User: The target is an archaeal haloacid dehalogenase.

Target sequence: MSEAVIFLVDGKMSEIVGRIKDRYALLEKIESVIPGFRGYKEKEIRRESDRLVRDHVYSVLYEAKQYLRDALVPVIEAERREFYPQLNRIIAKLDRLAEQINHADYGYSGFFNAVKIKEPELDLLIEYDYNLISLASDIRNVTLNLKQLAYRKDFNVFGEKLLELESKIARLDEAVIGRERIIRGV

Starting binder sequence: DDDDEEREKEFKFFFQLLRYNNFSESVQERLVRSFARQFGLDSPEELRELYEKFREFRDDDDDDDDDRR

Predicted complex (target, then binder):
Amino acid sequence: MSEAVIFLVDGKMSEIVGRIKDRYALLEKIESVIPGFRGYKEKEIRRESDRLVRDHVYSVLYEAKQYLRDALVPVIEAERREFYPQLNRIIAKLDRLAEQINHADYGYSGFFNAVKIKEPELDLLIEYDYNLISLASDIRNVTLNLKQLAYRKDFNVFGEKLLELESKIARLDEAVIGRERIIRGV
Amino acid sequence: DDDDEEREKEFKFFFQLLRYNNFSESVQERLVRSFARQFGLDSPEELRELYEKFREFRDDDDDDDDDRR
């Protein structure tokens, strides 16, 4: 299909084509990270797919916690006590989020028994899954950077990285709530 | 006293960092010594006393009084 033909299609048709390509791209990205993930279209795989996403996110957050734990040693030995209150908050919040993800409770949602889920709801759930996976990966990368900075005794940007980490944790918290709301609303 | 209260807060933050993480016993001892040095607690008696306070804090962490019912 030529680029000129695409640009000449009315905005609604172009938007529909773009959404279809975006969904398949997101599904492929999730599948590349989580072997066995097959989405939620078929009723029989919904519990497994949900568990696979949550297990992956939990595992990545556990790794992030370990990097942050490793960073504590050089932070303490460098006598950088000004970071202790913020580190305590971050560790406590990560622990709470990981526990929430591991033990998700959807109540009496019909999501796992519904014969068919509407396409917009499937699209949103896939978007939230990718967002959770991406945010968890970002959190792990920031905690690895914090570990590296602490071991090099490079605390000039350490405070900025802690603020970045808190922001990503807050976004993950919002994404977890949003994902649960989609599942409960089916 | 303001100085005693501020020192107690700093000890609490430090003890919380150790308690929230599963450091080995040897790493915990290393970190307690490093923290003690920051406050001039260098004598063997002072180090033992500080480590004993941490063990009391660690063993009492699930009883933060109002939270687990």
């Amino acid at each position: 299909m030529s680029e000129a033909v695409i640009f000449l299609v009315d905005g609604k048709m172009s938007e529909i084509v773009g959404r279809i390509k975006d969904r398949y791209a997101l599904l492929e990205k999730i599948e590349s990270v989580i072997p066995g993930f097959r989405g939620y279209k078929e009723k029989e795989i919904r519990r497994e797919s949900d568990r696979l996403v949550r297990d992956h996110v939990y595992s990545v957050l556990y790794e992030a916690k370990q990097y942050l734990r490793d960073a504590l040693v050089p932070v303490i030995e460098a006598e950088r006590r000004e970071f202790y209150p913020q580190l305590n908050r971050i560790i406590a919040k990560l622990d709470r989020l990981a526990e929430q993800i591991n033990h998700a409770d959807y109540g009496y949602s019909g999501f796992f028994n519904a014969v068919k889920i509407k396409e917009p709801e499937l699209d949103l759930l896939i978007e939230y899954d990718y967002n959770l996976i991406s945010l968890a990966s970002d959190i792990r990368n920031v905690t690895l950077n914090l570990k590296q900075l602490a071991y090099r005794k490079d605390f000039n940007v350490f405070g900025e990285k802690l603020l970045e980490l808190e922001s990503k944790i807050a976004r993950l918290d919002e994404a977890v709530i949003g994902r649960e709301r989609i599942i409960r609303g089916v | 006293d303001d100085d005693d209260e501020e020192r107690e807060k700093e000890f609490k933050f430090f003890f919380q960092l150790l308690r929230y993480n599963n450091f080995s016993e040897s790493v915990q001892e290393r970190l307690v010594r490093s923290f003690a040095r920051q406050f001039g607690l260098d004598s063997p008696e002072e180090l033992r006393e500080l480590y004993e306070k941490f063990r009391e804090f660690r063993d009492d962490d699930d009883d933060d009084d109002d939270d687990r019912r």

Reply: All structures here are computed, and the effect of each sequence change is inferred from those predictions rather than measured.

User: After F13L in the binder's first helix, does it attach better than before?

Reply: Yes, it is predicted to attach better, and this becomes the running best. Like phenylalanine, the smaller leucine rests against target Y84 and P85 and makes a backbone hydrogen bond to target N88. Binder Q16 loses its hydrogen bond to N88, so the contacts don't explain the gain.

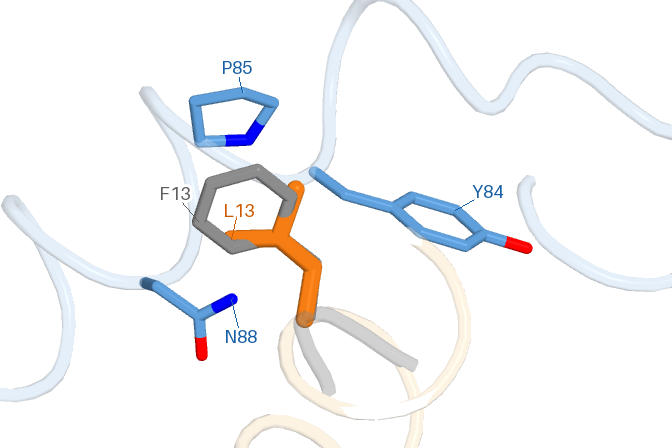
F13L beside target Y84, P85 and N88, with the old side chain gray, the new one orange and target residues blue. In every panel, a dashed line is a polar contact in that particular model; a bond that most other predictions lack is treated as absent in the text.

User: Does a variant with F14V and N21L outperform the running best?

Reply: No, it underperforms by a wide margin in the prediction. In the binder's loop, L21 adds target K65 and I91 to asparagine's contacts with R69 and L72. In the first helix, though, V14 keeps target Y84 but no longer reaches I76. That lost packing may outweigh the new contacts, but neither substitution is isolated.

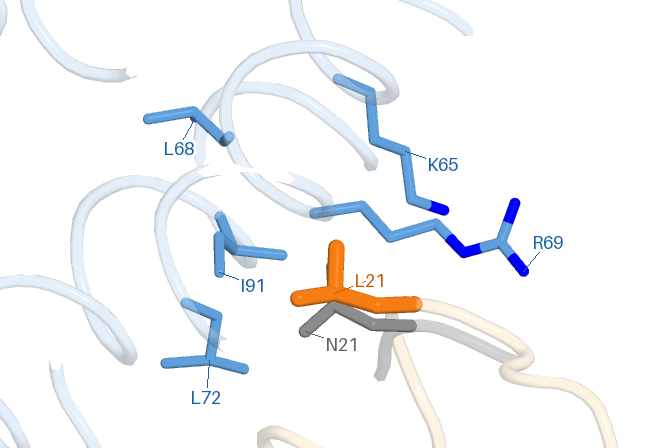
N21L with target K65, L68, R69, L72 and I91.

User: Does F23D, in that loop, bring about stronger binding?

Reply: No, predicted binding weakens. F23 lies against target R69 and L72. Aspartate forms a salt bridge with R69 but gives up the packing, and binder N21 loses contact with both residues too. A charge pair seems a poor substitute for nonpolar cover here.

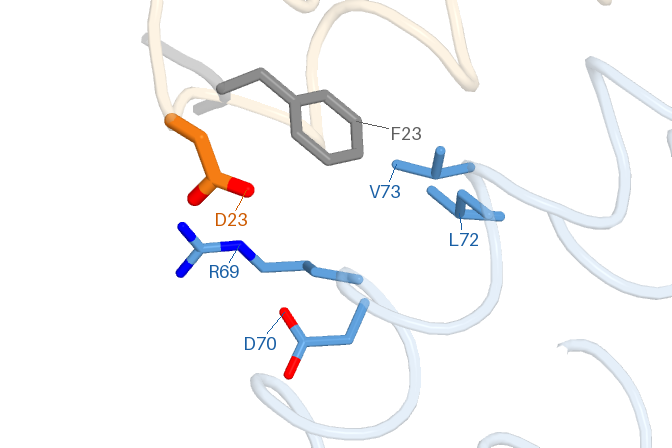
F23D with target R69, D70, L72 and V73.

User: With L31Q and S34H in the second helix, does the binder attach better?

Reply: No, it is expected to attach far less well. L31 covers target V73 and I76, while glutamine keeps only I76. Histidine settles against target E77, which serine only grazes. A polar amide probably suits the hydrophobic patch poorly, though either substitution could contribute.

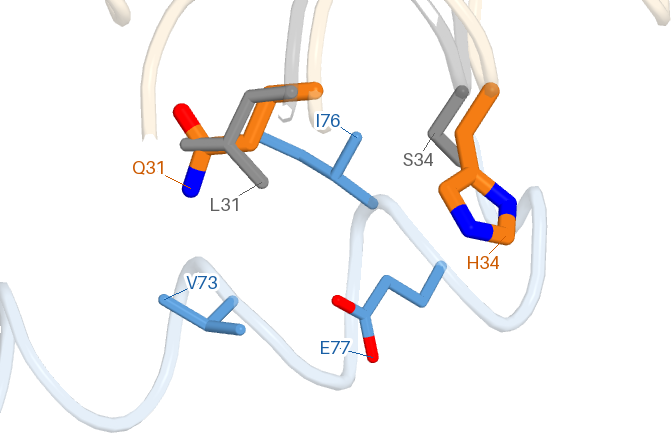
L31Q and S34H with target V73, I76 and E77.

User: Does the K9R variant outperform the running best?

Reply: No, they are predicted to perform alike, so K9 stays. Neither side chain at this first-helix position makes lasting contact with the target, and the positive charge is preserved.

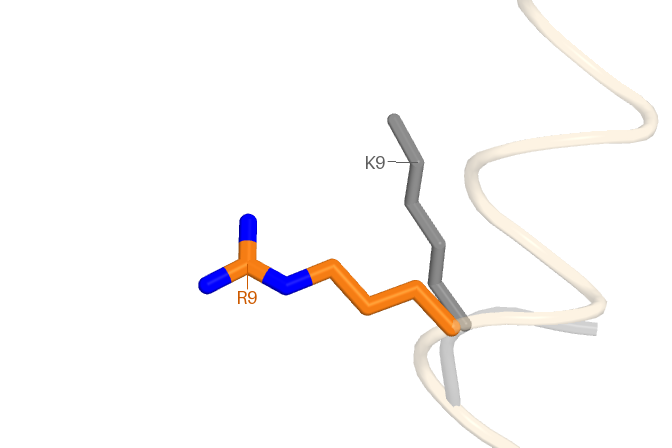
K9R, with no target residue near enough to draw.

User: Do E10D and L17I, both in the first helix, strengthen binding?

Reply: No, modelled binding weakens. D10 keeps the salt bridge to target R81 but loses glutamate's packing there. I17 still meets target L72, Y84 and N88, but loses leucine's contact with L87 and its backbone hydrogen bond to N88. Isoleucine branches closer to the backbone and may fit less well, though this step cannot separate the two substitutions.

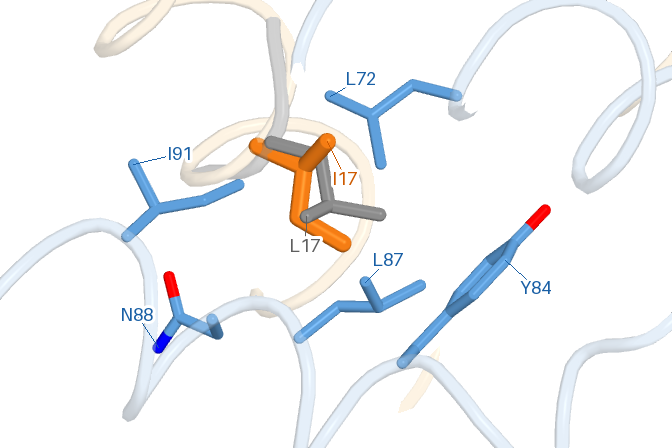
L17I with target L72, Y84, L87, N88 and I91.

User: Does the binder attach better after L17Q and Y20Q?

Reply: No, predicted attachment is much poorer. In the running best, L17 sits among target L72, Y84, L87 and N88, and Y20, in the same helix, covers target N88, I91 and A92. With two glutamines, the binder has no reliable placement, so new contacts cannot be described. Losing so much nonpolar surface is a plausible cause.

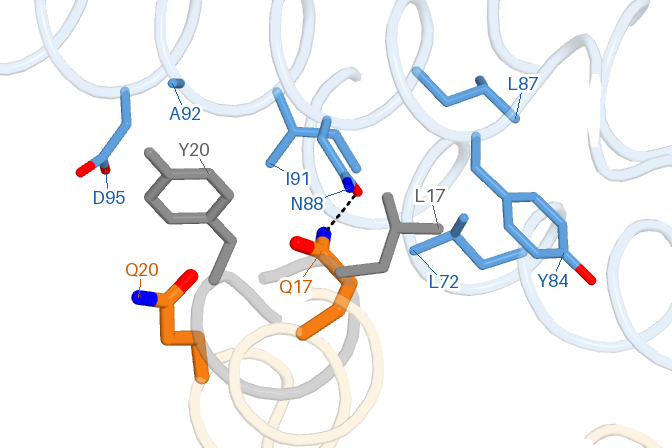
L17Q and Y20Q with target L72, Y84, L87, N88, I91, A92 and D95.

User: Does E10D alone outperform the running best?

Reply: No, the computed performance is similar, and E10 stays. The shorter acid keeps both the packing and the salt bridge with target R81. This suggests that the earlier drop with E10D and L17I depends on the isoleucine.

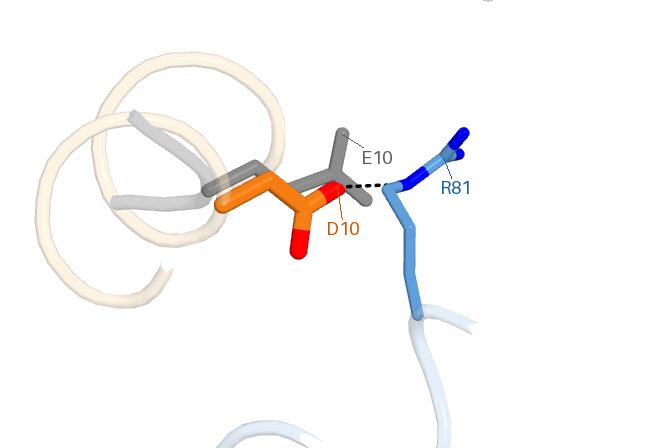
E10D with target R81.

User: Does R30K, in the second helix, give stronger binding?

Reply: No, binding is predicted to weaken. Both side chains form a salt bridge with target E77, while elsewhere binder L13 loses contact with target Y84. Arginine's broader charged group may hold the helix better, but the contacts offer no clear explanation.

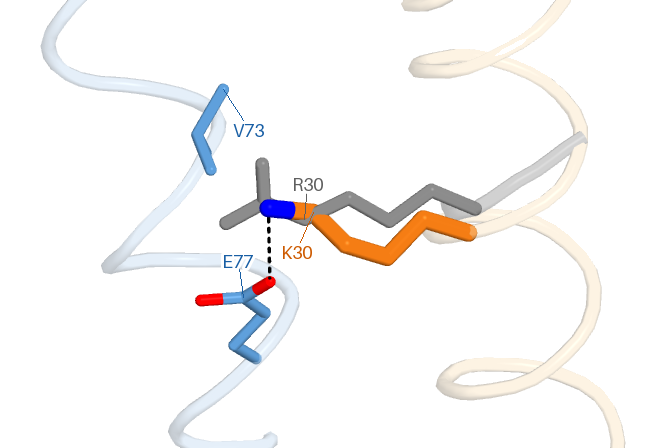
R30K with target V73 and E77.

User: After Q16E and N21S, does the binder attach better?

Reply: No, about as before in the prediction, so neither is kept. Position 16, in the first helix, only brushes target N88 either way. In the loop, serine trades asparagine's packing against target R69 and L72 for a backbone hydrogen bond to R69, perhaps an even exchange.

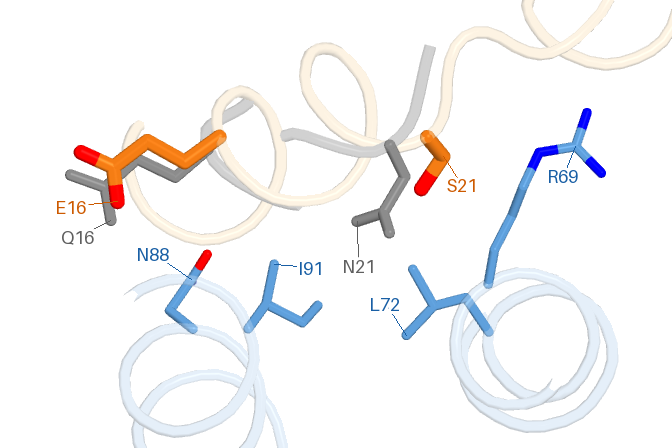
N21S and Q16E with target R69, L72, N88 and I91.

User: Does a variant with F23I and L31I outperform the running best?

Reply: No, it is predicted to underperform badly. F23 normally lies on target R69 and L72, and L31 on target V73 and I76, but this variant's position on the target is uncertain. Both replacements are hydrophobic, so shape appears to matter at one or both sites.

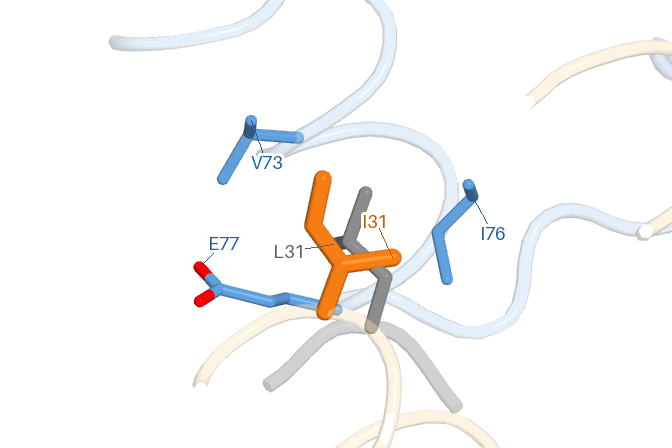
L31I with target V73, I76 and E77.

User: Does F14Y bring about stronger binding?

Reply: No, expected binding weakens sharply. F14 sits against target I76 and Y84, whereas tyrosine loses I76 and hardly meets Y84. Hydrogen bonds shift elsewhere too, with binder L13 and L17 losing their backbone bonds to target N88. The added hydroxyl probably fits this nonpolar spot poorly. Since the valine variant also loses I76, the site seems to favor phenylalanine's reach without a polar tip.

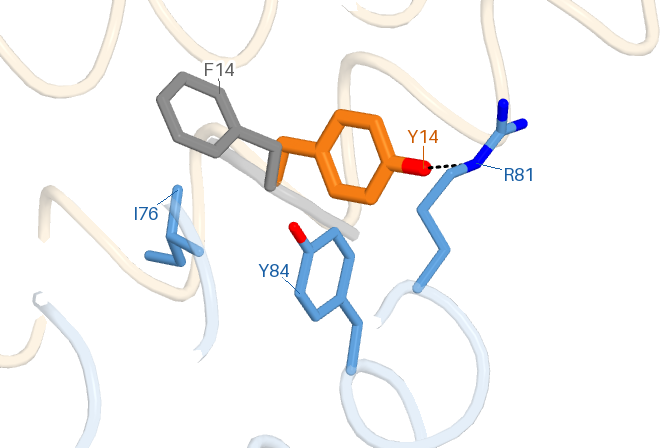
F14Y with target I76, R81 and Y84.

User: With Q38R and F39A in the second helix, does the binder attach better?

Reply: No, it is modelled as attaching far less well, with no dependable bound arrangement. Q38 normally rests on target E79 and hydrogen bonds to target R81 and the backbone of I76, while F39 leans on R81. Arginine could repel R81, and alanine removes the ring, so either may be responsible.

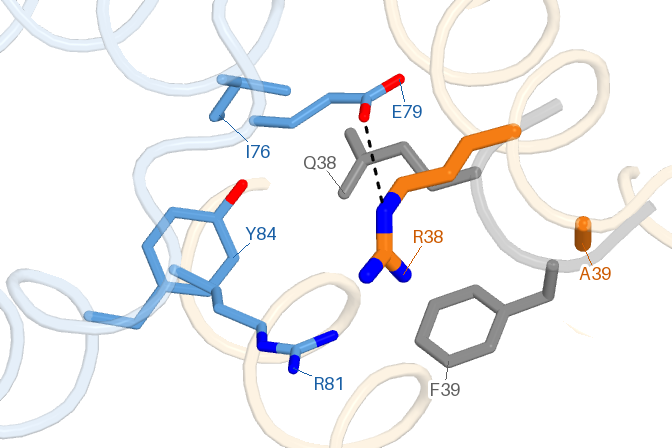
Q38R and F39A with target I76, E79, R81 and Y84.

User: Does the variant with E10D and Q16N outperform the running best?

Reply: No, the prediction puts them about level, and neither substitution is kept. D10 now has little contact with target R81, and N16, like glutamine, only skims target N88. The salt bridge to R81 therefore looks dispensable in this variant.

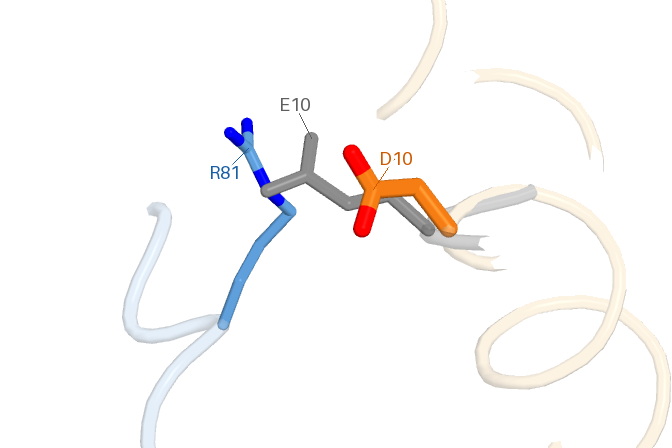
E10D beside target R81.

User: Do N21F and V27M bring about stronger binding?

Reply: Yes, stronger binding is predicted, and both enter the running best. Where asparagine meets only target R69 and L72, the ring of F21 also reaches K65, L68 and I91. Binder Y20 and N22 gain hydrogen bonds to the target, though a few contacts elsewhere are lost.

Position 27, in the second helix, has no consistent target contact before or after. Broader nonpolar packing by F21 is thus the likelier cause, but it is not isolated. Leucine makes similar contacts in a variant that fares much worse, possibly because of the accompanying F14V.

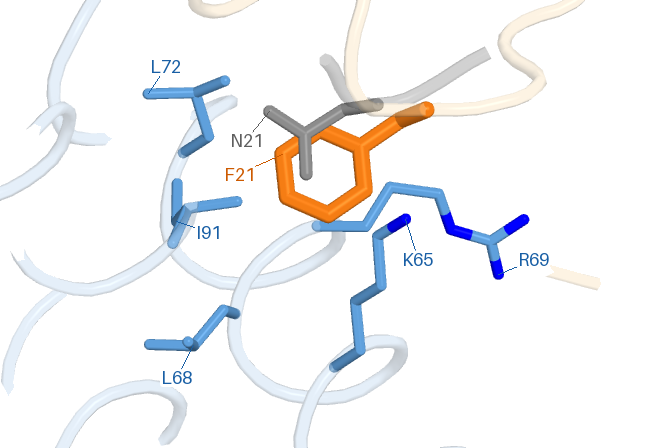
N21F with target K65, L68, R69, L72 and I91.

User: After E10D and D61A, does this new running best attach better?

Reply: No, predicted attachment is about as before, so neither is carried forward. D10 preserves the salt bridge to target R81, and position 61, in a binder loop, makes no sustained target contact as either residue.

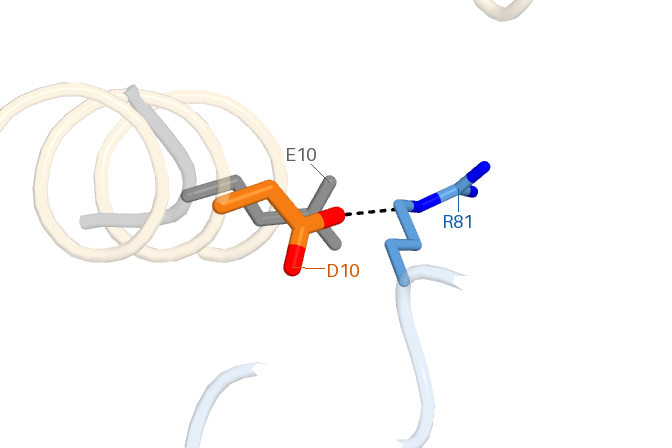
E10D next to target R81.

User: Does the K53E variant outperform the running best?

Reply: No, they are expected to perform alike, so K53 stays. This third-helix position has no stable contact with the target either way, which probably explains why reversing its charge matters little.

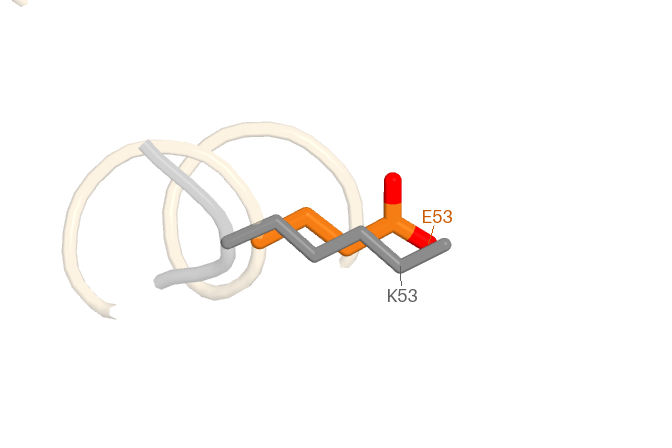
K53E, with no target residue close enough to show.

User: Which design is best overall?

Reply: The one carrying F13L, N21F and V27M. It is predicted to bind far better than the starting binder, and its interface is modelled with confidence.

Final sequence: DDDDEEREKEFKLFFQLLRYFNFSESMQERLVRSFARQFGLDSPEELRELYEKFREFRDDDDDDDDDRR

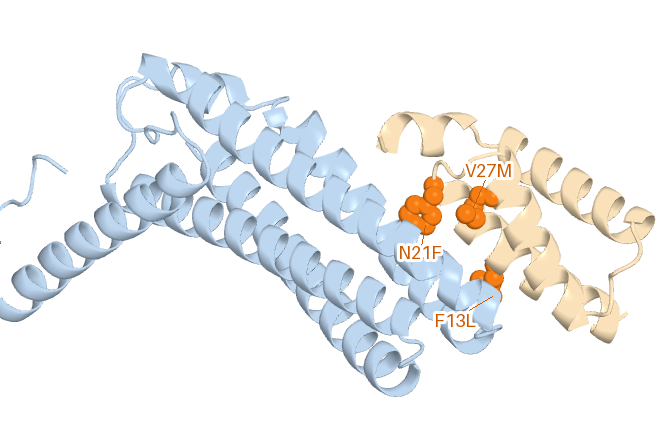
The final complex, with the target pale blue, the binder pale orange and side chains that differ from the start as orange spheres.

User: What does this target want from a binder?

Reply: The predictions favor well-fitted hydrophobic side chains along two target helices. Binder F14 covers target I76 and Y84, L17 sits among L72, Y84, L87 and N88, and L31 covers V73 and I76. Aromatic rings at binder positions 20, 21 and 23 extend this cover across target R69, L72 and I91, and leucine is preferred to phenylalanine at 13. Around that core, the predictions favor binder R30 opposite target E77, and keeping Q38 and F39 near target R81. Much of this rests on paired substitutions, so individual contributions remain uncertain.

Binder position 10 accepts either acid, and the substitutions tried at 9, 16, 53 and 61 appear tolerated. The predictions argue against polar groups in the core, even a single hydroxyl at 14, against trading the ring at 23 for a salt bridge, and against assuming that valine or isoleucine can stand in for another hydrophobic residue.